Engineer: The target is an SCP2 domain-containing protein from core chlorophytes: MPGAKASQVLMETLSKALSDDRELASKVKGLIVFRIDGDTYTLESRPDKEPALKKGSPEEDEKPDLTLTMSDAVFAQLVSGKLNPQTAFLMRKLKLNGSMGMAMKLNPILEAAAPKSKL

The starting nanobody, numbered sequentially along its chain, is: EVQLVESGGGVVQPGGSLRLSCAASGFSFSDWSLYWYRQAAGIERELIAAIAFPGYAGYVDSVKGRFTISRDNSENTMYLQMNSLRAEDTGLYYCATDSDYSPDEGDDYWGQGTLVTVSS

This is the structural model for those sequences.
Amino acid sequence: MPGAKASQVLMETLSKALSDDRELASKVKGLIVFRIDGDTYTLESRPDKEPALKKGSPEEDEKPDLTLTMSDAVFAQLVSGKLNPQTAFLMRKLKLNGSMGMAMKLNPILEAAAPKSKL
Amino acid sequence: EVQLVESGGGVVQPGGSLRLSCAASGFSFSDWSLYWYRQAAGIERELIAAIAFPGYAGYVDSVKGRFTISRDNSENTMYLQMNSLRAEDTGLYYCATDSDYSPDEGDDYWGQGTLVTVSS
């Protein structure tokens, strides 16, 4: 119980959200890479592709629309809403590489990663 | 290979202005975030400004409202406009970029620095 990375659990939630709800992919419409304390996750949501979240990098010939780099603690704070992405960037807690337009679409992704239901 | 070269440093009176430039090569400039740091004598380098995209920039409190970071992706150049300079702004100013996506490493590439001296 103690010691598990928040990102491992939260990314499982995001992966399930992508498979259950096509609306998330339609809001994002991009290829996004997350680098969290040495773990890499790739979110596929481009319109001509099947939406998915996988652990690992995209193929060598695929350039992501956005790459985000942060610690596990920062990812948890972003998902919980305690820290917004622009503030995290300005504090050097979040590194951004890629499209400004894609960076502005982070909120739907973060919301989808948050624990939602008690059923 | 990544190269960053600062210029525009010099000696200026308090209340004066300087514009620093950081010319970059060896990477896909428009895709990377860019940073200005400064280092006063006997002190560790401190981040003072960061820019991810045009219009997506930030500043530490000590320079906010006085300094403006910007970038020109067509010239592969980042700028720092420094206004209302104070003696405590004296130091060596470095540009940096971050092509390594590891959160623990921070900035992987640095320029040589350009000296700013604010003296009466």
């Amino acid at each position: 119980m103690p010691g598990a990375k928040a990102s491992q659990v939260l990314m499982e939630t995001l992966s399930k959200a992508l498979s259950d709800d096509r609306e998330l992919a339609s809001k994002v419409k991009g290829l996004i890479v997350f680098r969290i304390d040495g773990d890499t996750y790739t979110l596929e949501s481009r319109p001509d592709k099947e939406p998915a979240l996988k652990k690992g990098s995209p193929e060598e010939d695929e350039k992501p629309d956005l790459t985000l780099t942060m610690s596990d603690a920062v990812f948890a704070q972003l998902v919980s809403g305690k820290l917004n992405p622009q503030t995290a960037f300005l504090m050097r807690k979040l590194k951004l590489n890629g499209s400004m337009g894609m960076a502005m679409k982070l909120n739907p992704i973060l919301e989808a990663a948050a624990p939602k239901s008690k059923l | 290979e990544v190269q960053l070269v600062e210029s525009g440093g010099g000696v200026v009176q308090p209340g004066g202005s300087l514009r620093l430039s950081c010319a970059a090569s060896g990477f896909s400039f428009s895709d990377w975030s860019l940073y200005w740091y400064r280092q006063a004598a006997g002190i560790e380098r401190e981040l003072i400004a960061a820019i991810a995209f045009p219009g997506y920039a930030g500043y530490v409190d000590s320079v906010k409202g006085r300094f403006t970071i910007s970038r020109d992706n067509s010239e592969n150049t980042m700028y720092l406009q420094m206004n209302s300079l104070r003696a405590e702004d004296t130091g060596l100013y470095y540009c940096a970029t971050d092509s390594d996506y590891s959160p623990d490493e921070g900035d992987d590439y640095w320029g040589q620095g350009t000296l700013v001296t604010v003296s009466s």

Analyst: All structures and outcomes here are computed predictions, and none is confirmed by experiment.

Engineer: Do F53A and Y101D together reduce the binder's affinity?

Analyst: No, predicted affinity stays about level, so the start remains the working design. A53 trades packing on target G98, S99, M100 and A103 for a backbone hydrogen bond to G98, while D101 gives up target R35, T69 and N97. The contacts don't explain why this costs so little.

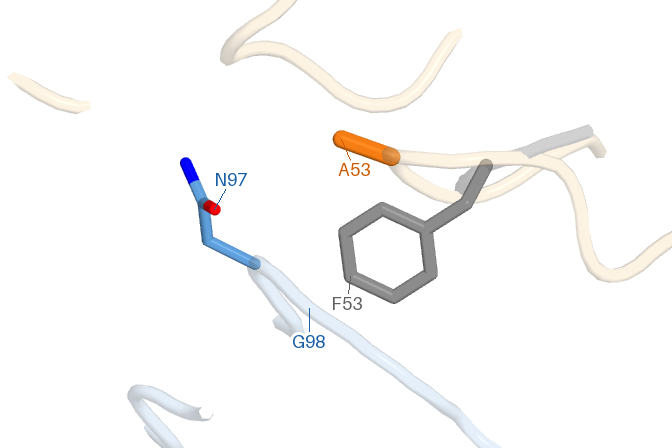
F53A beside target N97 and G98, with the old side chain gray, the new one orange and target residues blue. Only one of the repeated predictions is pictured each time, with dashes for its possible hydrogen bonds; the text follows the consensus of the predictions, so the two can differ.

Engineer: Does G106Q favour binding or disfavour it?

Analyst: Neither, in the prediction, so it is not kept. G106 in CDR3 only grazes target K95, and glutamine finds no lasting contact.

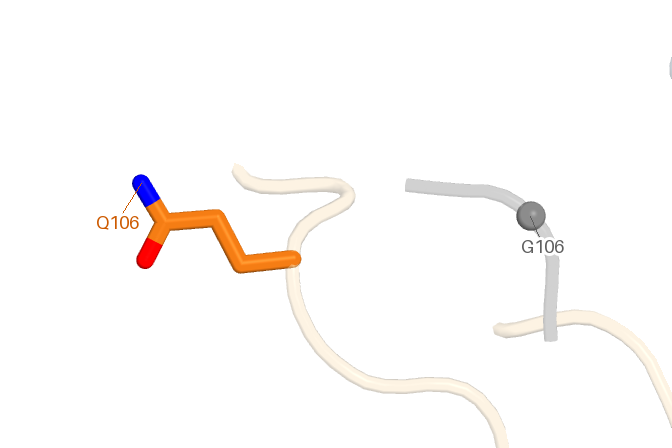
G106Q, with no target residue close enough to draw.

Engineer: Is the W32Y mutant a worse binder than the working design?

Analyst: No, it is predicted to bind better, and it is kept. Either CDR1 ring just brushes target N97. Binder F53 gains target M104 and loses S99, so the benefit may be indirect.

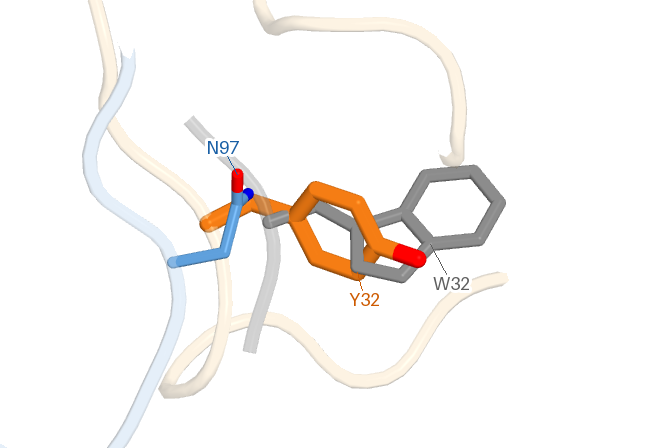
W32Y beside target N97.

Engineer: Does D98Y reduce affinity?

Analyst: Yes, predicted affinity falls sharply, so D98 stays. This CDR3 aspartate forms a salt bridge with target R92 and lies against K95. The mutant has no reliable pose, plausibly because tyrosine removes the charge and adds bulk.

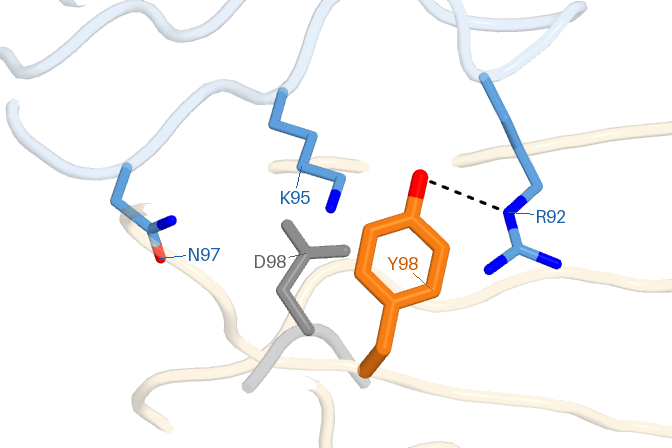
D98Y with target R92, K95 and N97.

Engineer: Does G55F help binding or hinder it?

Analyst: Neither, as modelled, and glycine stays. G55 in CDR2 skims target Q86, while phenylalanine has no steady partner. Nearby contacts rearrange without a net gain.

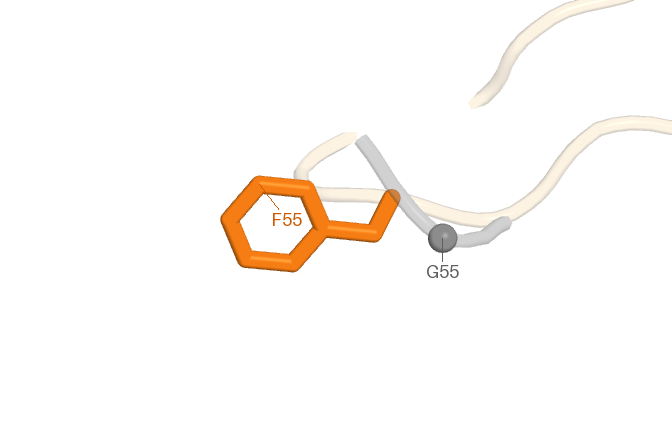
G55F, with no target residue near enough to show.

Engineer: Is the binder worse after A52M?

Analyst: Yes, it is predicted to bind far worse, so A52 stays. This CDR2 alanine sits against target F89, and the mutant cannot be placed with confidence. There is probably too little room for methionine.

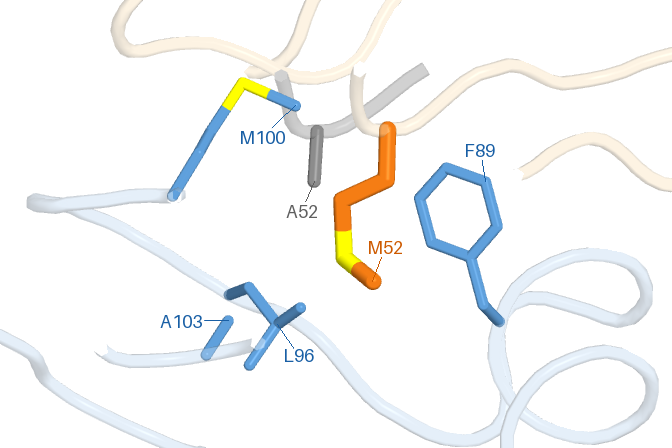
A52M with target F89, L96, M100 and A103.

Engineer: Do S33D and Y56P lower affinity?

Analyst: Yes, computed affinity drops steeply, and both are discarded. Binder S33 and Y56 both contact target F89, with Y56 also reaching Q86 and L96. No dependable pose remains. A charge beside the phenyl ring, loss of the tyrosine's surface, or both could be responsible.

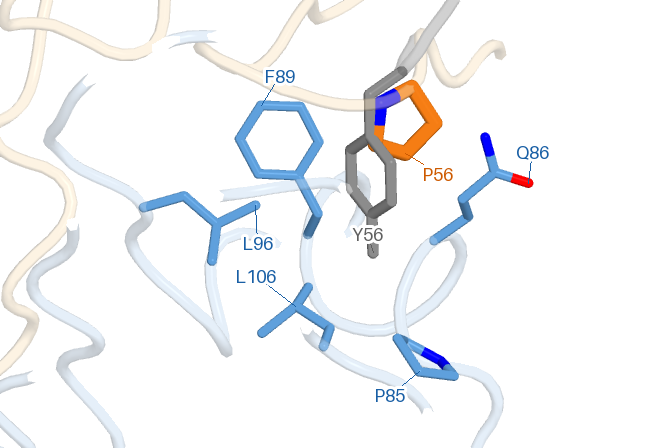
Y56P with target P85, Q86, F89, L96 and L106.

Engineer: Does D98P favour binding or disfavour it?

Analyst: It disfavours predicted binding and is dropped. Proline cannot form the salt bridge and only grazes target R92. The pose shifts, and binder D31 loses its bridge to target K63. Together with D98Y, this suggests the aspartate helps position the binder.

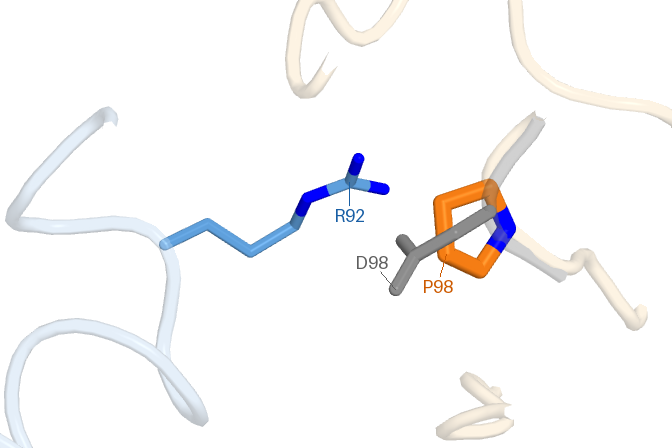
D98P beside target R92.

Engineer: Is the mutant with S28T and P54D a worse binder?

Analyst: No, it is expected to bind better, and both carry forward. Binder P54 has no steady contact, but D54 hydrogen-bonds to target S99 and the backbone of M100 and G101. An acid suits the exposed amides at the start of that helix. Neither residue at binder position 28 holds a contact, so D54 is the likelier cause, though it is not tested alone.

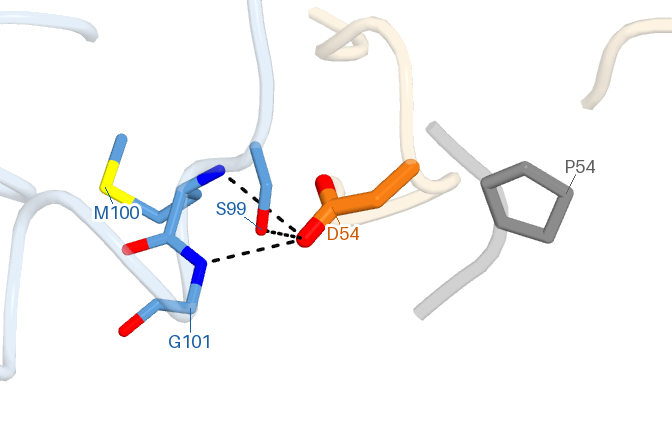
P54D with target S99, M100 and G101.

Engineer: Do Y35E and D104W reduce affinity?

Analyst: Yes, greatly in the prediction, so neither is kept. Binder Y35 rests against target F89 and hydrogen-bonds to R92, whereas binder D104 only brushes target K95. The mutant has no trustworthy pose. Losing the tyrosine may explain that, but so might tryptophan's bulk.

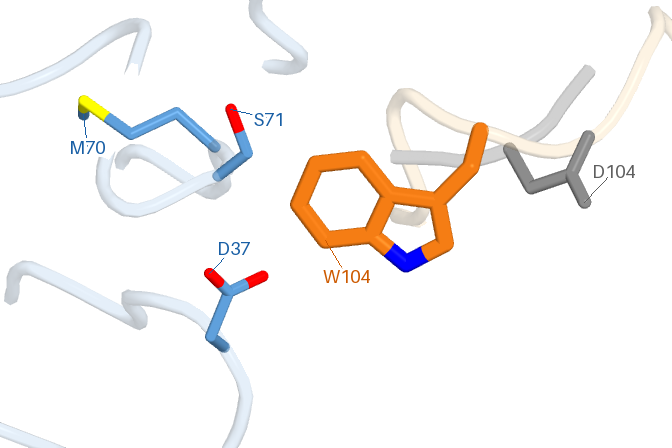
D104W with target D37, M70 and S71.

Engineer: Do D31E and P103D help binding or hinder it?

Analyst: They hinder modelled binding and are set aside. In CDR1, E31 loses the salt bridge to target K63 despite keeping its charge. D103 exchanges packing on target M70 for a bridge to R35, but neighbouring CDR3 residues lose backbone hydrogen bonds to target R35 and K95. The losses apparently outweigh the new bridge.

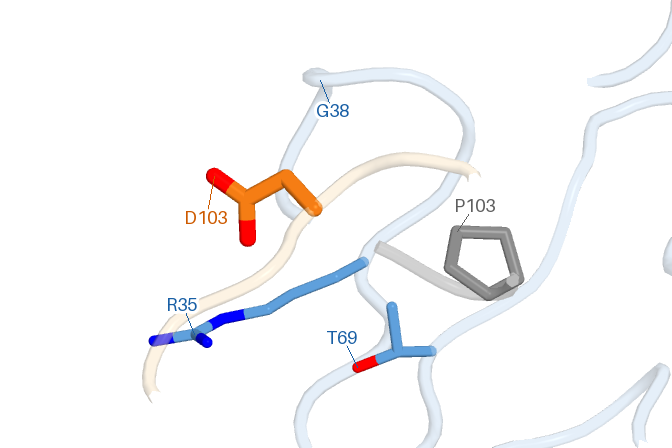
P103D with target R35, G38 and T69.

Engineer: Is the binder worse with G58S and S102F?

Analyst: Yes, it is predicted to bind much worse, and both are dropped. S58 sits more closely against target L90, but F102 loses serine's backbone hydrogen bond to target K95 and merely skims T69. Links to target K63 and L96 also go. The large ring may displace CDR3, though the two effects cannot be separated.

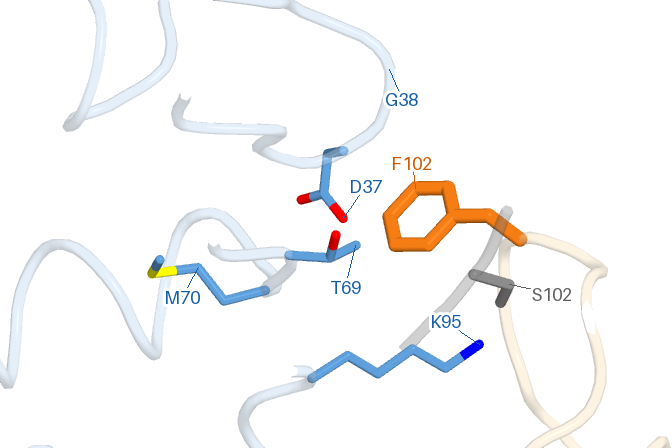
S102F with target D37, G38, T69, M70 and K95.

Engineer: Do F53A and S99K in the binder reduce its affinity?

Analyst: No, they raise predicted affinity and join the working design. A53 only grazes target G98, where phenylalanine packs, and K99 loses serine's faint contact with target K95. Binder Y101 gains hydrogen bonds with target R92 and K95, while binder D98 loses its bridge to R92. These mixed changes don't clearly explain the gain.

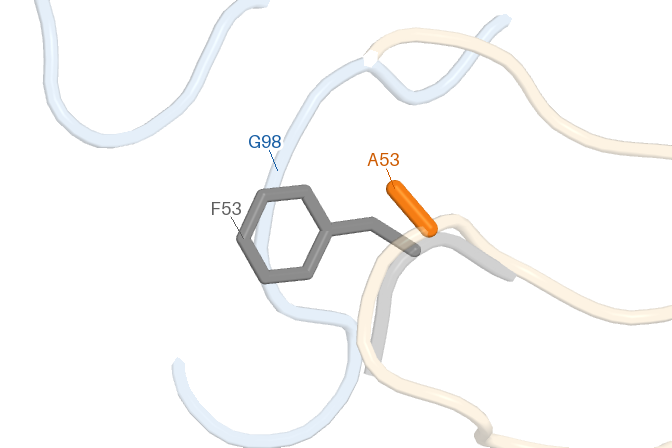
F53A beside target G98.

Engineer: Do A53H and D54H favour binding or disfavour it?

Analyst: They strongly disfavour it in the model and are rejected. H53 adds hydrogen bonds to target N97 and G98, but H54 just leans on G98, giving up aspartate's bonds to target S99 and M100. This fits a preference for an acid at the helix start.

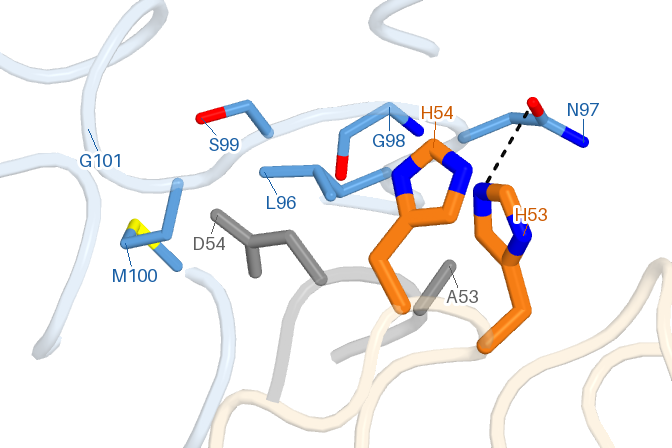
A53H and D54H with target residues L96 through G101.

Engineer: Does A53L alone make a worse binder?

Analyst: Yes, predicted binding is weaker, so A53 stays. Leucine makes only glancing contact with target L96 and G98, and binder Y35 loses its hydrogen bond to target R92. The extra bulk seems to add little useful packing.

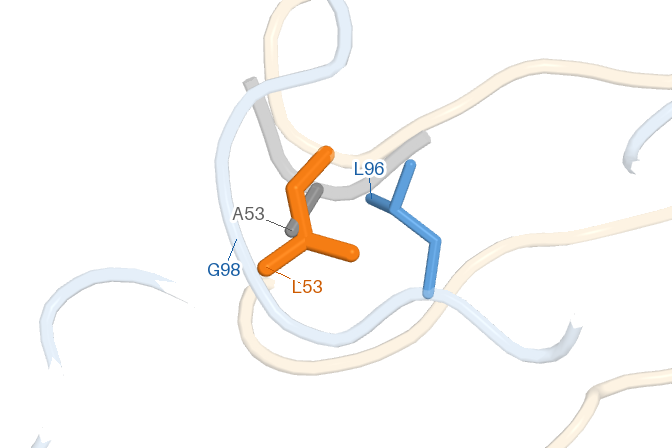
A53L with target L96 and G98.

Engineer: Do D98S and Y101H lower affinity?

Analyst: Yes, computed affinity falls, and neither is kept. S98 loses the packing on target K95, H101 loses tyrosine's hydrogen bonds with target R92 and K95, and the binder sits differently. Either CDR3 substitution could be responsible.

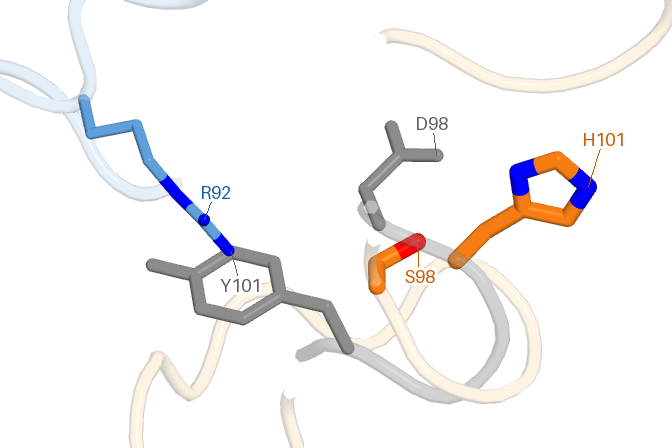
D98S and Y101H with target R92.

Engineer: Do A53G and D108L help binding or hinder it?

Analyst: They hinder predicted binding severely and are discarded. G53 loses a light contact with target G98, L108 replaces a salt bridge to target R92 with packing alone, and the pose changes. The lost charge is a likely cause, though glycine may also loosen CDR2.

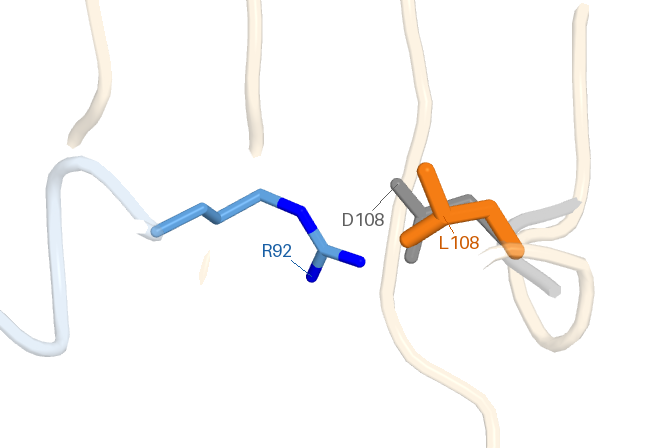
D108L beside target R92.

Engineer: Is the binder worse after D54Q and Y56L?

Analyst: Yes, it is expected to bind far worse, so both are dropped. Binder D54 hydrogen-bonds to target S99 and M100, and Y56 covers target Q86, F89 and M100. No reliable pose emerges, perhaps because a neutral amide and a smaller aliphatic group cannot fill those roles.

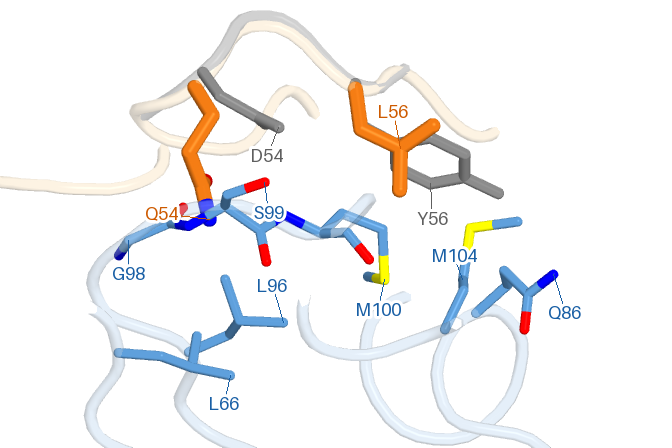
D54Q and Y56L with target residues including Q86, L96, S99 and M100.

Engineer: Does Y101F reduce affinity?

Analyst: No, it raises predicted affinity and is kept. Without the hydroxyl, the ring leaves target R92 to lie against T69 and N97, with a backbone hydrogen bond to T69. Binder L47 and D98 regain their contacts with R92, which may account for the gain.

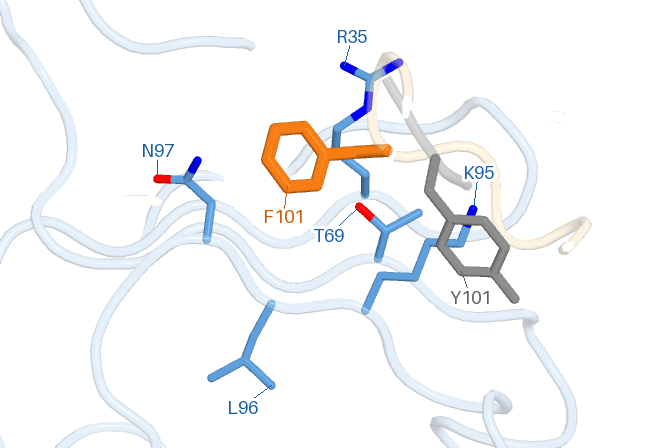
Y101F with target R35, T69, K95, L96 and N97.

Engineer: Which design comes out best overall?

Analyst: The one carrying S28T, W32Y, F53A, P54D, S99K and Y101F. It is predicted to bind far better than the start, with a confidently modelled interface: EVQLVESGGGVVQPGGSLRLSCAASGFTFSDYSLYWYRQAAGIERELIAAIAADGYAGYVDSVKGRFTISRDNSENTMYLQMNSLRAEDTGLYYCATDKDFSPDEGDDYWGQGTLVTVSS

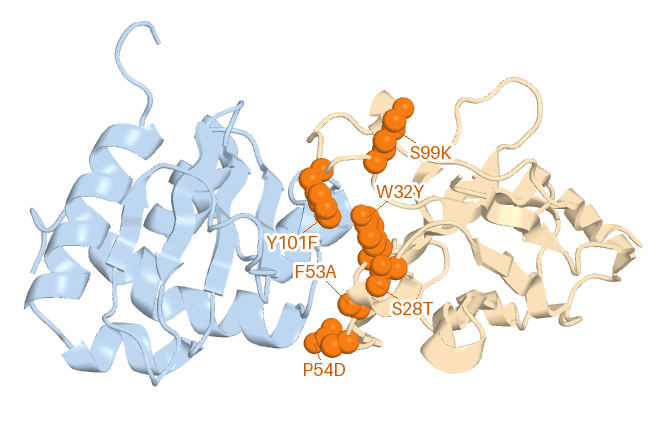
The final complex, with the target pale blue, the binder pale orange and side chains that differ from the start as orange spheres.

Engineer: What does this target want from a binder?

Analyst: The predictions favour acids in particular places: binder D98 and D108 against target R92 and K95, binder D31 against target K63, and binder D54 at the target's S99 to G101 helix start. Around target F89, they favour the binder's small S33, A50 and A52, flanked by aromatic Y35 and Y56. At binder position 53 alanine does better than leucine, and at 101 phenylalanine, lying on target T69 and N97, does better than tyrosine. Tyrosine is preferred to tryptophan at 32, despite little contact.

They argue against enlarging binder A52 or replacing D98. With less certainty, because these substitutions come in pairs, they also disfavour removing the acids at 54 and 108, losing the rings at 35 and 56, or putting bulk at 102.